# Nanobody design against a Viridibacillus LRAT domain-containing protein

Target sequence, possibly a single domain of the protein: MAFNNPSWRRFISAHLLKHVEPIAGSIVYCKLLGLPNTIIGSPDHTGIYVGNRRIIELNGNEKIIEVGYYNFLNGSSVRSGTELYVACDMNGNVLHDPAIAKRAIAARNTHNGYHLIRNNCHMFTSRCIKGTNNDPLDATFLNVERNIKRHFGVPAISWRTVKQ

Starting nanobody (VHH): EVQLLESGGGLVQPGGSLRLSCAASGRTFNVVAMAWFRQAPGKERELVSEILWNGITYYADSVKGRFTISRDNSKNTLYLQMNSLKPEDTAVYYCNAFERLGLVSMDYWGQGTLVTVSS

Structure prediction before any mutation:
Amino acid sequence: MAFNNPSWRRFISAHLLKHVEPIAGSIVYCKLLGLPNTIIGSPDHTGIYVGNRRIIELNGNEKIIEVGYYNFLNGSSVRSGTELYVACDMNGNVLHDPAIAKRAIAARNTHNGYHLIRNNCHMFTSRCIKGTNNDPLDATFLNVERNIKRHFGVPAISWRTVKQ
Amino acid sequence: EVQLLESGGGLVQPGGSLRLSCAASGRTFNVVAMAWFRQAPGKERELVSEILWNGITYYADSVKGRFTISRDNSKNTLYLQMNSLKPEDTAVYYCNAFERLGLVSMDYWGQGTLVTVSS
Repeated sequence: MAFNNPSWRRFISAHLLKHVEPIAGSIVYCKLLGLPNTIIGSPDHTGIYVGNRRIIELNGNEKIIEVGYYNFLNGSSVRSGTELYVACDMNGNVLHDPAIAKRAIAARNTHNGYHLIRNNCHMFTSRCIKGTNNDPLDATFLNVERNIKRHFGVPAISWRTVKQ
Repeated sequence: EVQLLESGGGLVQPGGSLRLSCAASGRTFNVVAMAWFRQAPGKERELVSEILWNGITYYADSVKGRFTISRDNSKNTLYLQMNSLKPEDTAVYYCNAFERLGLVSMDYWGQGTLVTVSS
């Protein structure tokens, strides 16, 4: 098939964007209510999938906790409660690294070990990806996405809906 | 699609200044952030500075107060003014453009320009 703009988009939507299963060491997010996916610096909520339908996240109470899909989607009144997304390459393969999961698991049940001013969910997610200390530049969803692309060596990622 | 061309690198003494430029061409309507990264030999590429579509800027702690990111929308050009340069600033500097369209996040990279800070 030629990659004409309208046909290409319809083909991709029809064949590639069905639900996927996340893999331990992948990155997940949920949307906040009323926010479009296109806004850079969106306050979307991110976390690390660690297998067995479990996600590790830094929550609004500055605690690193392990939750299931329901609590990740509904962990505050501003979360959408509907769709869980996982980062994939453009072919729909889930991007994952066991080291990311191990870092998230090692951080579970900790809090106050990070700078309070700059310790949000995205910074935690990026620390798990990078394996480094806090970086204030990682406070945004945009920089989570950059850290994924850099870690996996891909020029683009596609957020795919997780089968619930 | 989006093409990025860096210039302005070179050899400079400690305490000196350089101004990097990155000319963006092609389609730029969905570019929501531009940034400078650098990579020293044997090290990972790191974010140096970023400017968002709305003009908000960010800087790595190691360059705050010394480097200034800016863009000239009329020329589709990103700049990095680097003052008070130190040997640890020696790296290849890369221009980056971040494009987001729906659920797809895409980066474009220039080829890099070498900055050497040495006595």

The site combined a helical face of the target, from Phe141 to Arg150, with a strand running from Ala156 to Trp159. The binder's CDR3 paired with that strand and reached the helix at Glu145 and Lys149, while CDR2 met target Arg146 and the loop around Leu137. Residues are numbered sequentially along each chain, not by an antibody scheme. All structures and binding effects described here were computed, not measured.

## The helix face and the paired strand

The first trial changed binder Glu50 to Val in CDR2, and the variant was predicted to bind worse. Glutamate had formed a salt bridge with target Arg146, whereas valine lay against Leu137. The hydrophobic contact apparently did not make up for the lost charge pair.

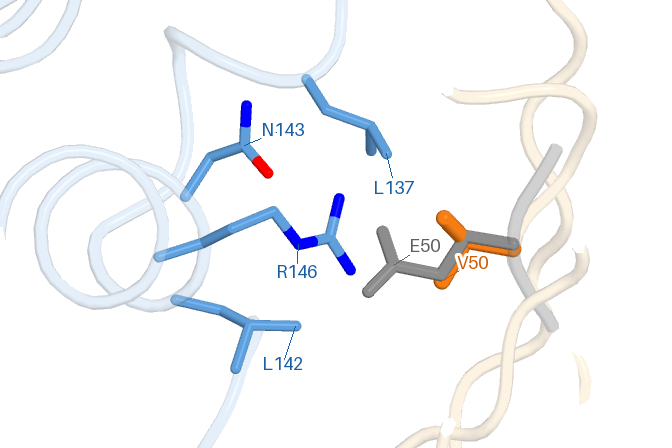
Glu50 to Val near target Leu137 and Arg146, with the old side chain gray, the new one orange and target residues blue. These views use one predicted model apiece and draw its polar contacts as dashes; the text follows the consensus of the predictions, so the two can differ.

With Val104 to Ile and Ser105 to Tyr in the binder's CDR3, the modelled interaction got weaker. Isoleucine met target Met90 as valine had. Tyrosine added contact with target Leu142 but gave up serine's hydrogen bond to Lys149. The binder shifted, making new contacts elsewhere but losing the backbone hydrogen bond from its Asp107 to target Pro155. The bulky ring may have displaced it, though the substitutions were not separated.

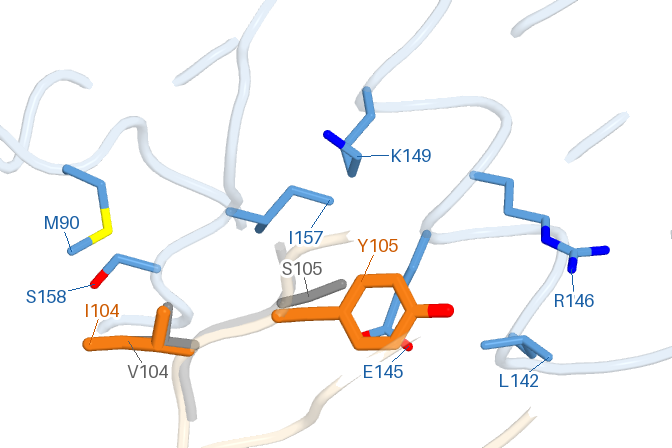
Ser105 to Tyr and Val104 to Ile, with target Met90, Leu142, Glu145 and Lys149.

Changing binder Asp107 to Gln was predicted to be neutral, and it was not kept. The salt bridge to target Lys149 disappeared, but glutamine still rested against that lysine and held the backbone bond to Pro155. The charge itself seemed dispensable.

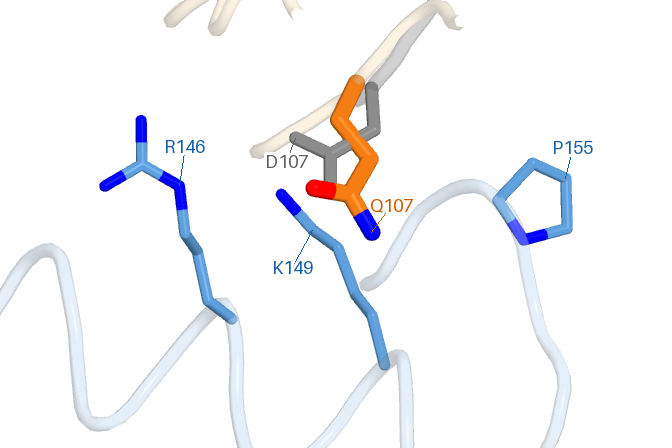
Asp107 to Gln beside target Lys149 and Pro155.

Leu103 to Met and Met106 to Ile together ranked better, giving a new best design so far. Binder Met103 kept leucine's contacts with target Tyr85 and Trp159, and also reached Tyr29 and Lys31. Ile106 sat on target Ala156, like its predecessor. A flexible methionine may fit the aromatic patch well, and isoleucine generally suits strands, but either could have supplied the gain.

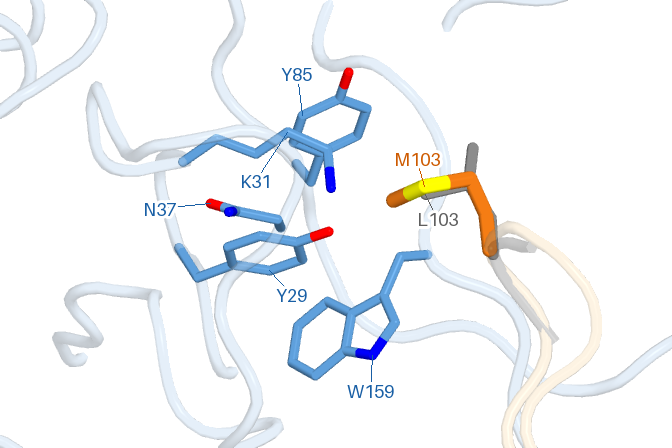
Leu103 to Met among target Tyr29, Lys31, Tyr85 and Trp159.

## Around Glu145 and Lys149

The next trial combined Ser105 to Lys with Ile106 to Glu, and was predicted to bind far worse. The binder could not be placed reliably, so only the old contacts offered clues. Serine had hydrogen-bonded to target Glu145 and Lys149, and isoleucine had covered Ala156. Long, charged side chains plausibly suited neither setting.

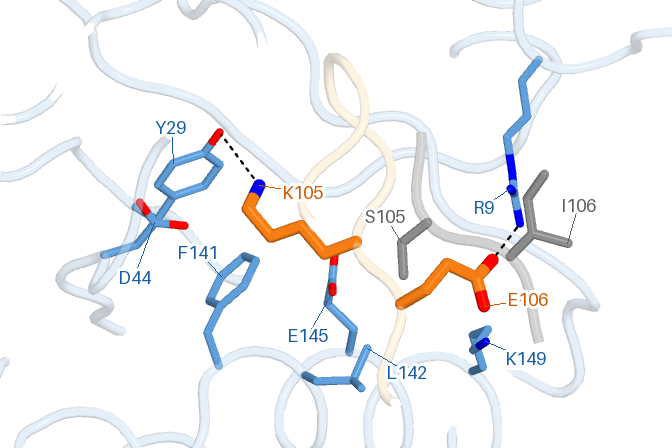
Ser105 to Lys and Ile106 to Glu, with target Leu142, Glu145 and Lys149.

Arg100 to Tyr, paired with Asp107 to Gln, ranked far worse and left the binding geometry uncertain. Binder Arg100 had lain against target Phe141 and formed a salt bridge with Glu145, which tyrosine cannot do. Since Gln107 alone had been tolerated in an earlier design, replacing the arginine was the likelier cause, although losing both charges may have mattered.

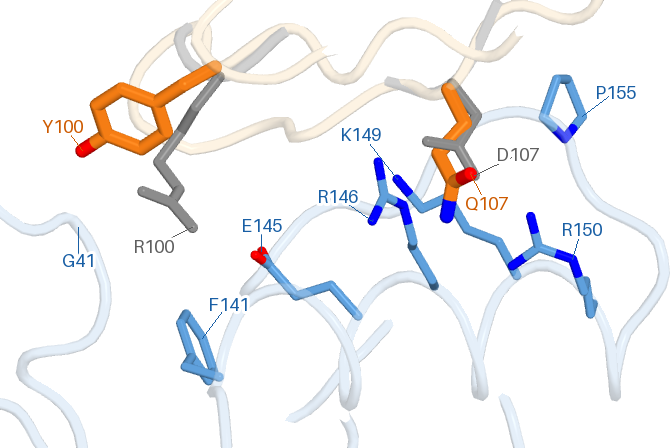
Arg100 to Tyr and Asp107 to Gln, laid onto the earlier design's pose, with target Phe141, Glu145 and Lys149.

The modelled interaction also became far weaker with Ala33 to Gly in CDR1 and Asp107 to Ile. No dependable arrangement of the complex emerged. Glycine removed the methyl group that had touched target Leu142, and isoleucine replaced a polar partner of Lys149 with a hydrophobic one. Either could have contributed.

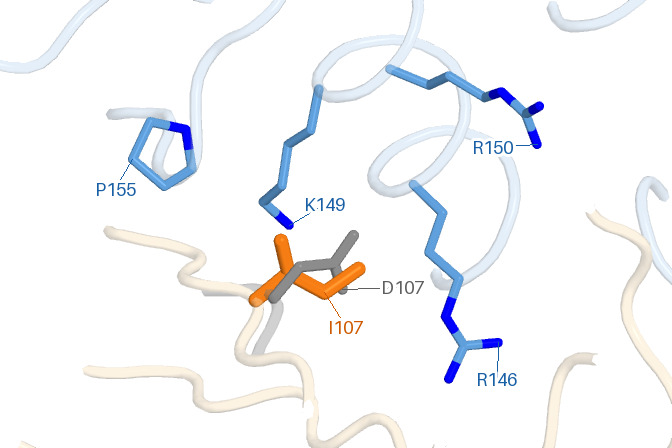
Asp107 to Ile near target Lys149 and Pro155.

## The strand's outer side and the Arg146 region

Asn54 to Met and Val104 to Tyr left the ranking about the same and were not carried forward. Binder position 54 had no consistent contact with the target either way. Tyr104 touched target Met90 and Ser158 just as valine had, suggesting room for a ring but little benefit from it.

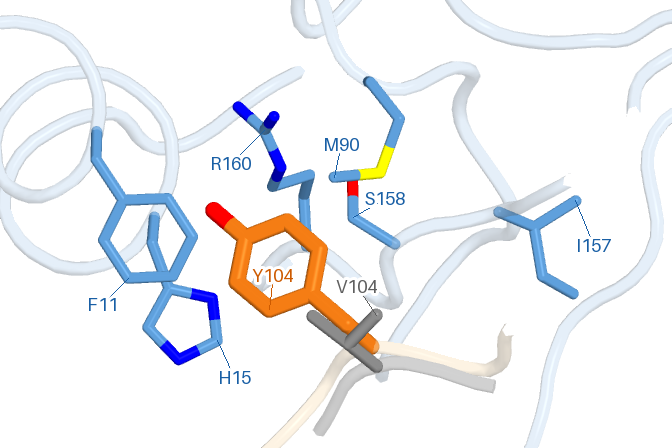
Val104 to Tyr beside target Met90 and Ser158.

Binder Ala35 to Trp was predicted to be deleterious. Alanine had only grazed target Arg146, while tryptophan pressed against it. However, the binder moved and its Glu50 lost the salt bridge to that arginine. As with Val50, new packing seemed a poor exchange for this pairing.

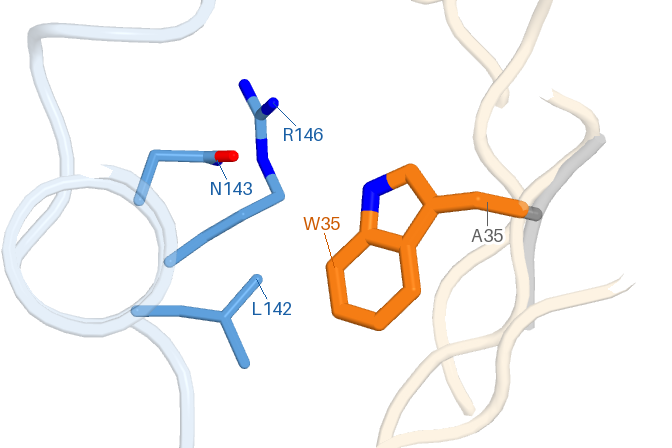
Ala35 to Trp near target Leu142, Asn143 and Arg146, with the old binder laid onto the new pose.

After Phe98 to Val in CDR3, the binder was predicted to bind better, and this became the best design so far. Phenylalanine had touched target Leu142, Glu145 and Arg146, and valine kept only Leu142 in this model. Binder Ser105 also lost some packing against target Ile157. These losses did not explain the gain, though a smaller side chain may have eased crowding against the helix.

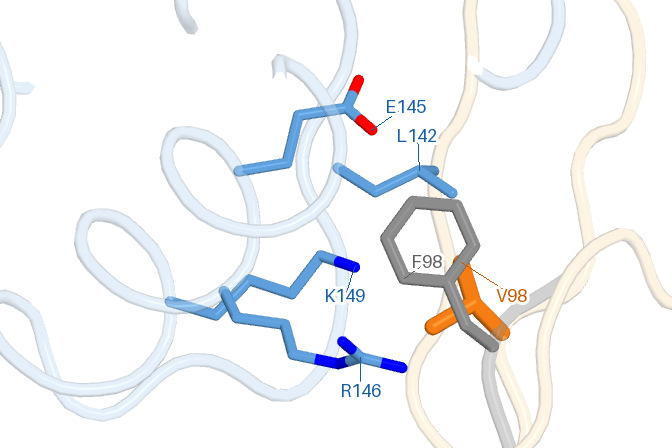
Phe98 to Val facing target Leu142, Glu145 and Arg146.

## The CDR2 rim and the CDR3 strand

Trp53 to Met with Tyr58 to Leu strengthened the modelled interaction, and both were carried forward. Binder Trp53 had started against target Ile40, but by now had no lasting contact, nor did methionine make one. Leu58 only brushed target Leu137 and Thr140, where tyrosine had packed. Meanwhile, binder Glu50 gained a hydrogen bond to target Asn143. Trimming the rings may have let CDR2 settle, but neither substitution was tested alone.

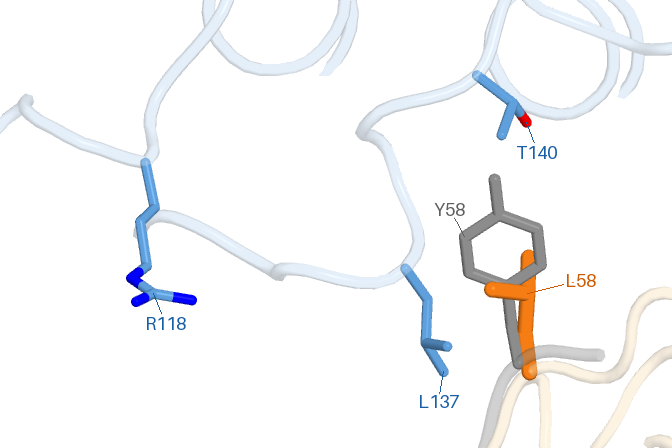
Tyr58 to Leu near target Leu137 and Thr140.

Asn54 to Asp and Met103 to Leu were jointly predicted to be neutral, so neither was kept. Binder Asp54 made only a glancing contact with target Ile40. Leu103 lost target Tyr29 but retained Tyr85, Trp159 and the backbone pairing. This cautioned against crediting methionine for the earlier improvement.

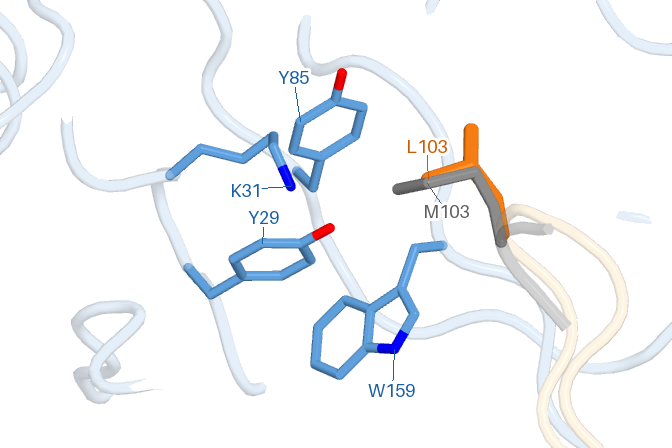
Met103 to Leu beside target Tyr29, Tyr85 and Trp159.

A trial of Ala33 to Glu with Ser105 to Thr ranked far worse. Binder Glu33 gained a salt bridge with target Arg146, while Thr105 kept the hydrogen bond to Lys149 but lost the one to Glu145. These contacts did not readily account for so large a drop. Burying a charge near target Leu142, or adding a branch at binder position 105, might have been costly.

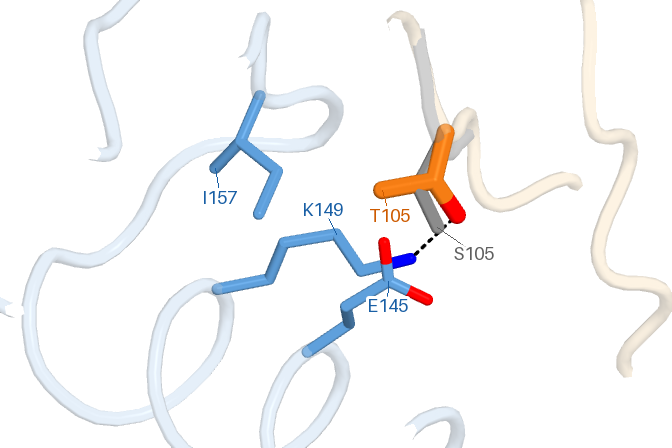
Ser105 to Thr with target Glu145, Lys149 and Ile157.

On its own, binder Ser105 to Arg was predicted to bind far worse. Arginine formed a salt bridge with target Glu145 and a hydrogen bond to the Leu142 backbone, but brought positive charge close to Arg146 and Lys149. The binder shifted, breaking its hydrogen bonds from Glu50 to target Asn143 and from Asn96 to target Arg146, and lifting Ile106 off target Ala156. Together with the other variants at 105, this suggested a space best suited to a very small polar residue.

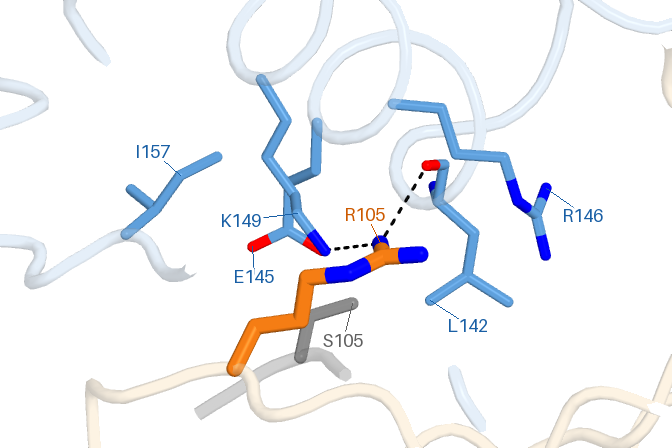
Ser105 to Arg among target Leu142, Glu145, Arg146 and Lys149.

Binder Leu58 to Asp ranked about the same and was not adopted. Aspartate lay against target Leu137, which leucine had only skimmed. This rim position apparently did not need a hydrophobic side chain.

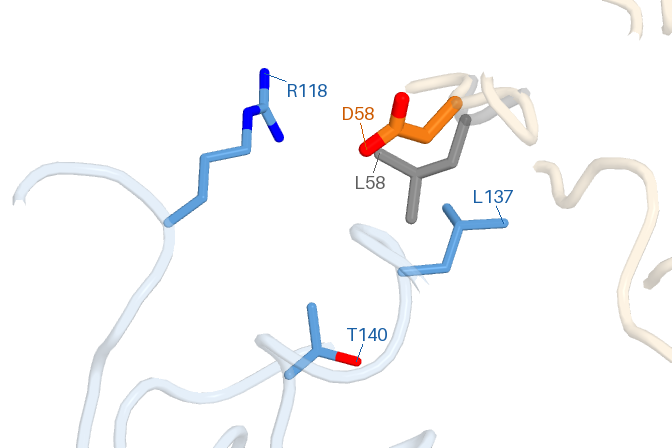
Leu58 to Asp near target Leu137 and Thr140.

## What the target wants from a binder

The overall best design carried Trp53 to Met, Tyr58 to Leu, Phe98 to Val, Leu103 to Met and Met106 to Ile. It ranked far better than the start, and its interface was predicted with confidence.

Final sequence: EVQLLESGGGLVQPGGSLRLSCAASGRTFNVVAMAWFRQAPGKERELVSEILMNGITLYADSVKGRFTISRDNSKNTLYLQMNSLKPEDTAVYYCNAVERLGMVSIDYWGQGTLVTVSS

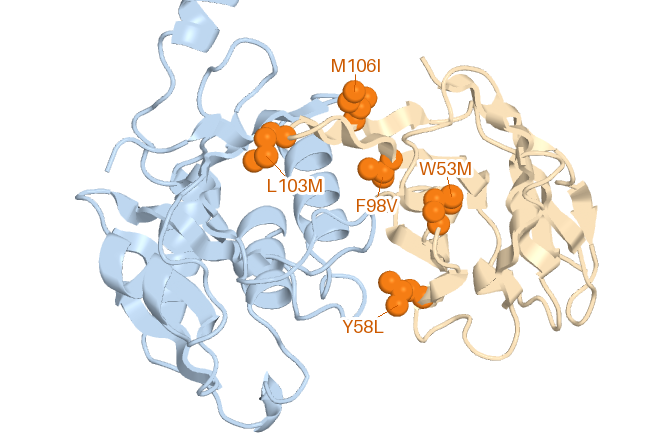
The whole final complex, with the target pale blue, the binder pale orange and side chains that differ from the start as orange spheres.

The predictions favored a CDR3 whose backbone at 103, 105 and 107 paired with target Trp159, Ile157 and Pro155. Along it, they favored methionine or leucine at binder 103 against target Tyr85 and Trp159, and a hydrophobic residue at binder 106 over target Ala156. Binder 105 fared best as serine, between target Glu145 and Lys149, and binder 107 accepted aspartate or glutamine.

On the helix, the models favored binder Glu50 paired with target Arg146, supported by binder Asn96, and probably binder Arg100 paired with target Glu145. A compact valine at binder 98 suited target Leu142, and alanine remained the safest choice at binder 33 and 35. Binder positions 54, 58 and 104 appeared more permissive. The predictions argued against added bulk at 35 or 105, positive charge at 105, and any new contact made at the expense of the Glu50 salt bridge or the strand pairing.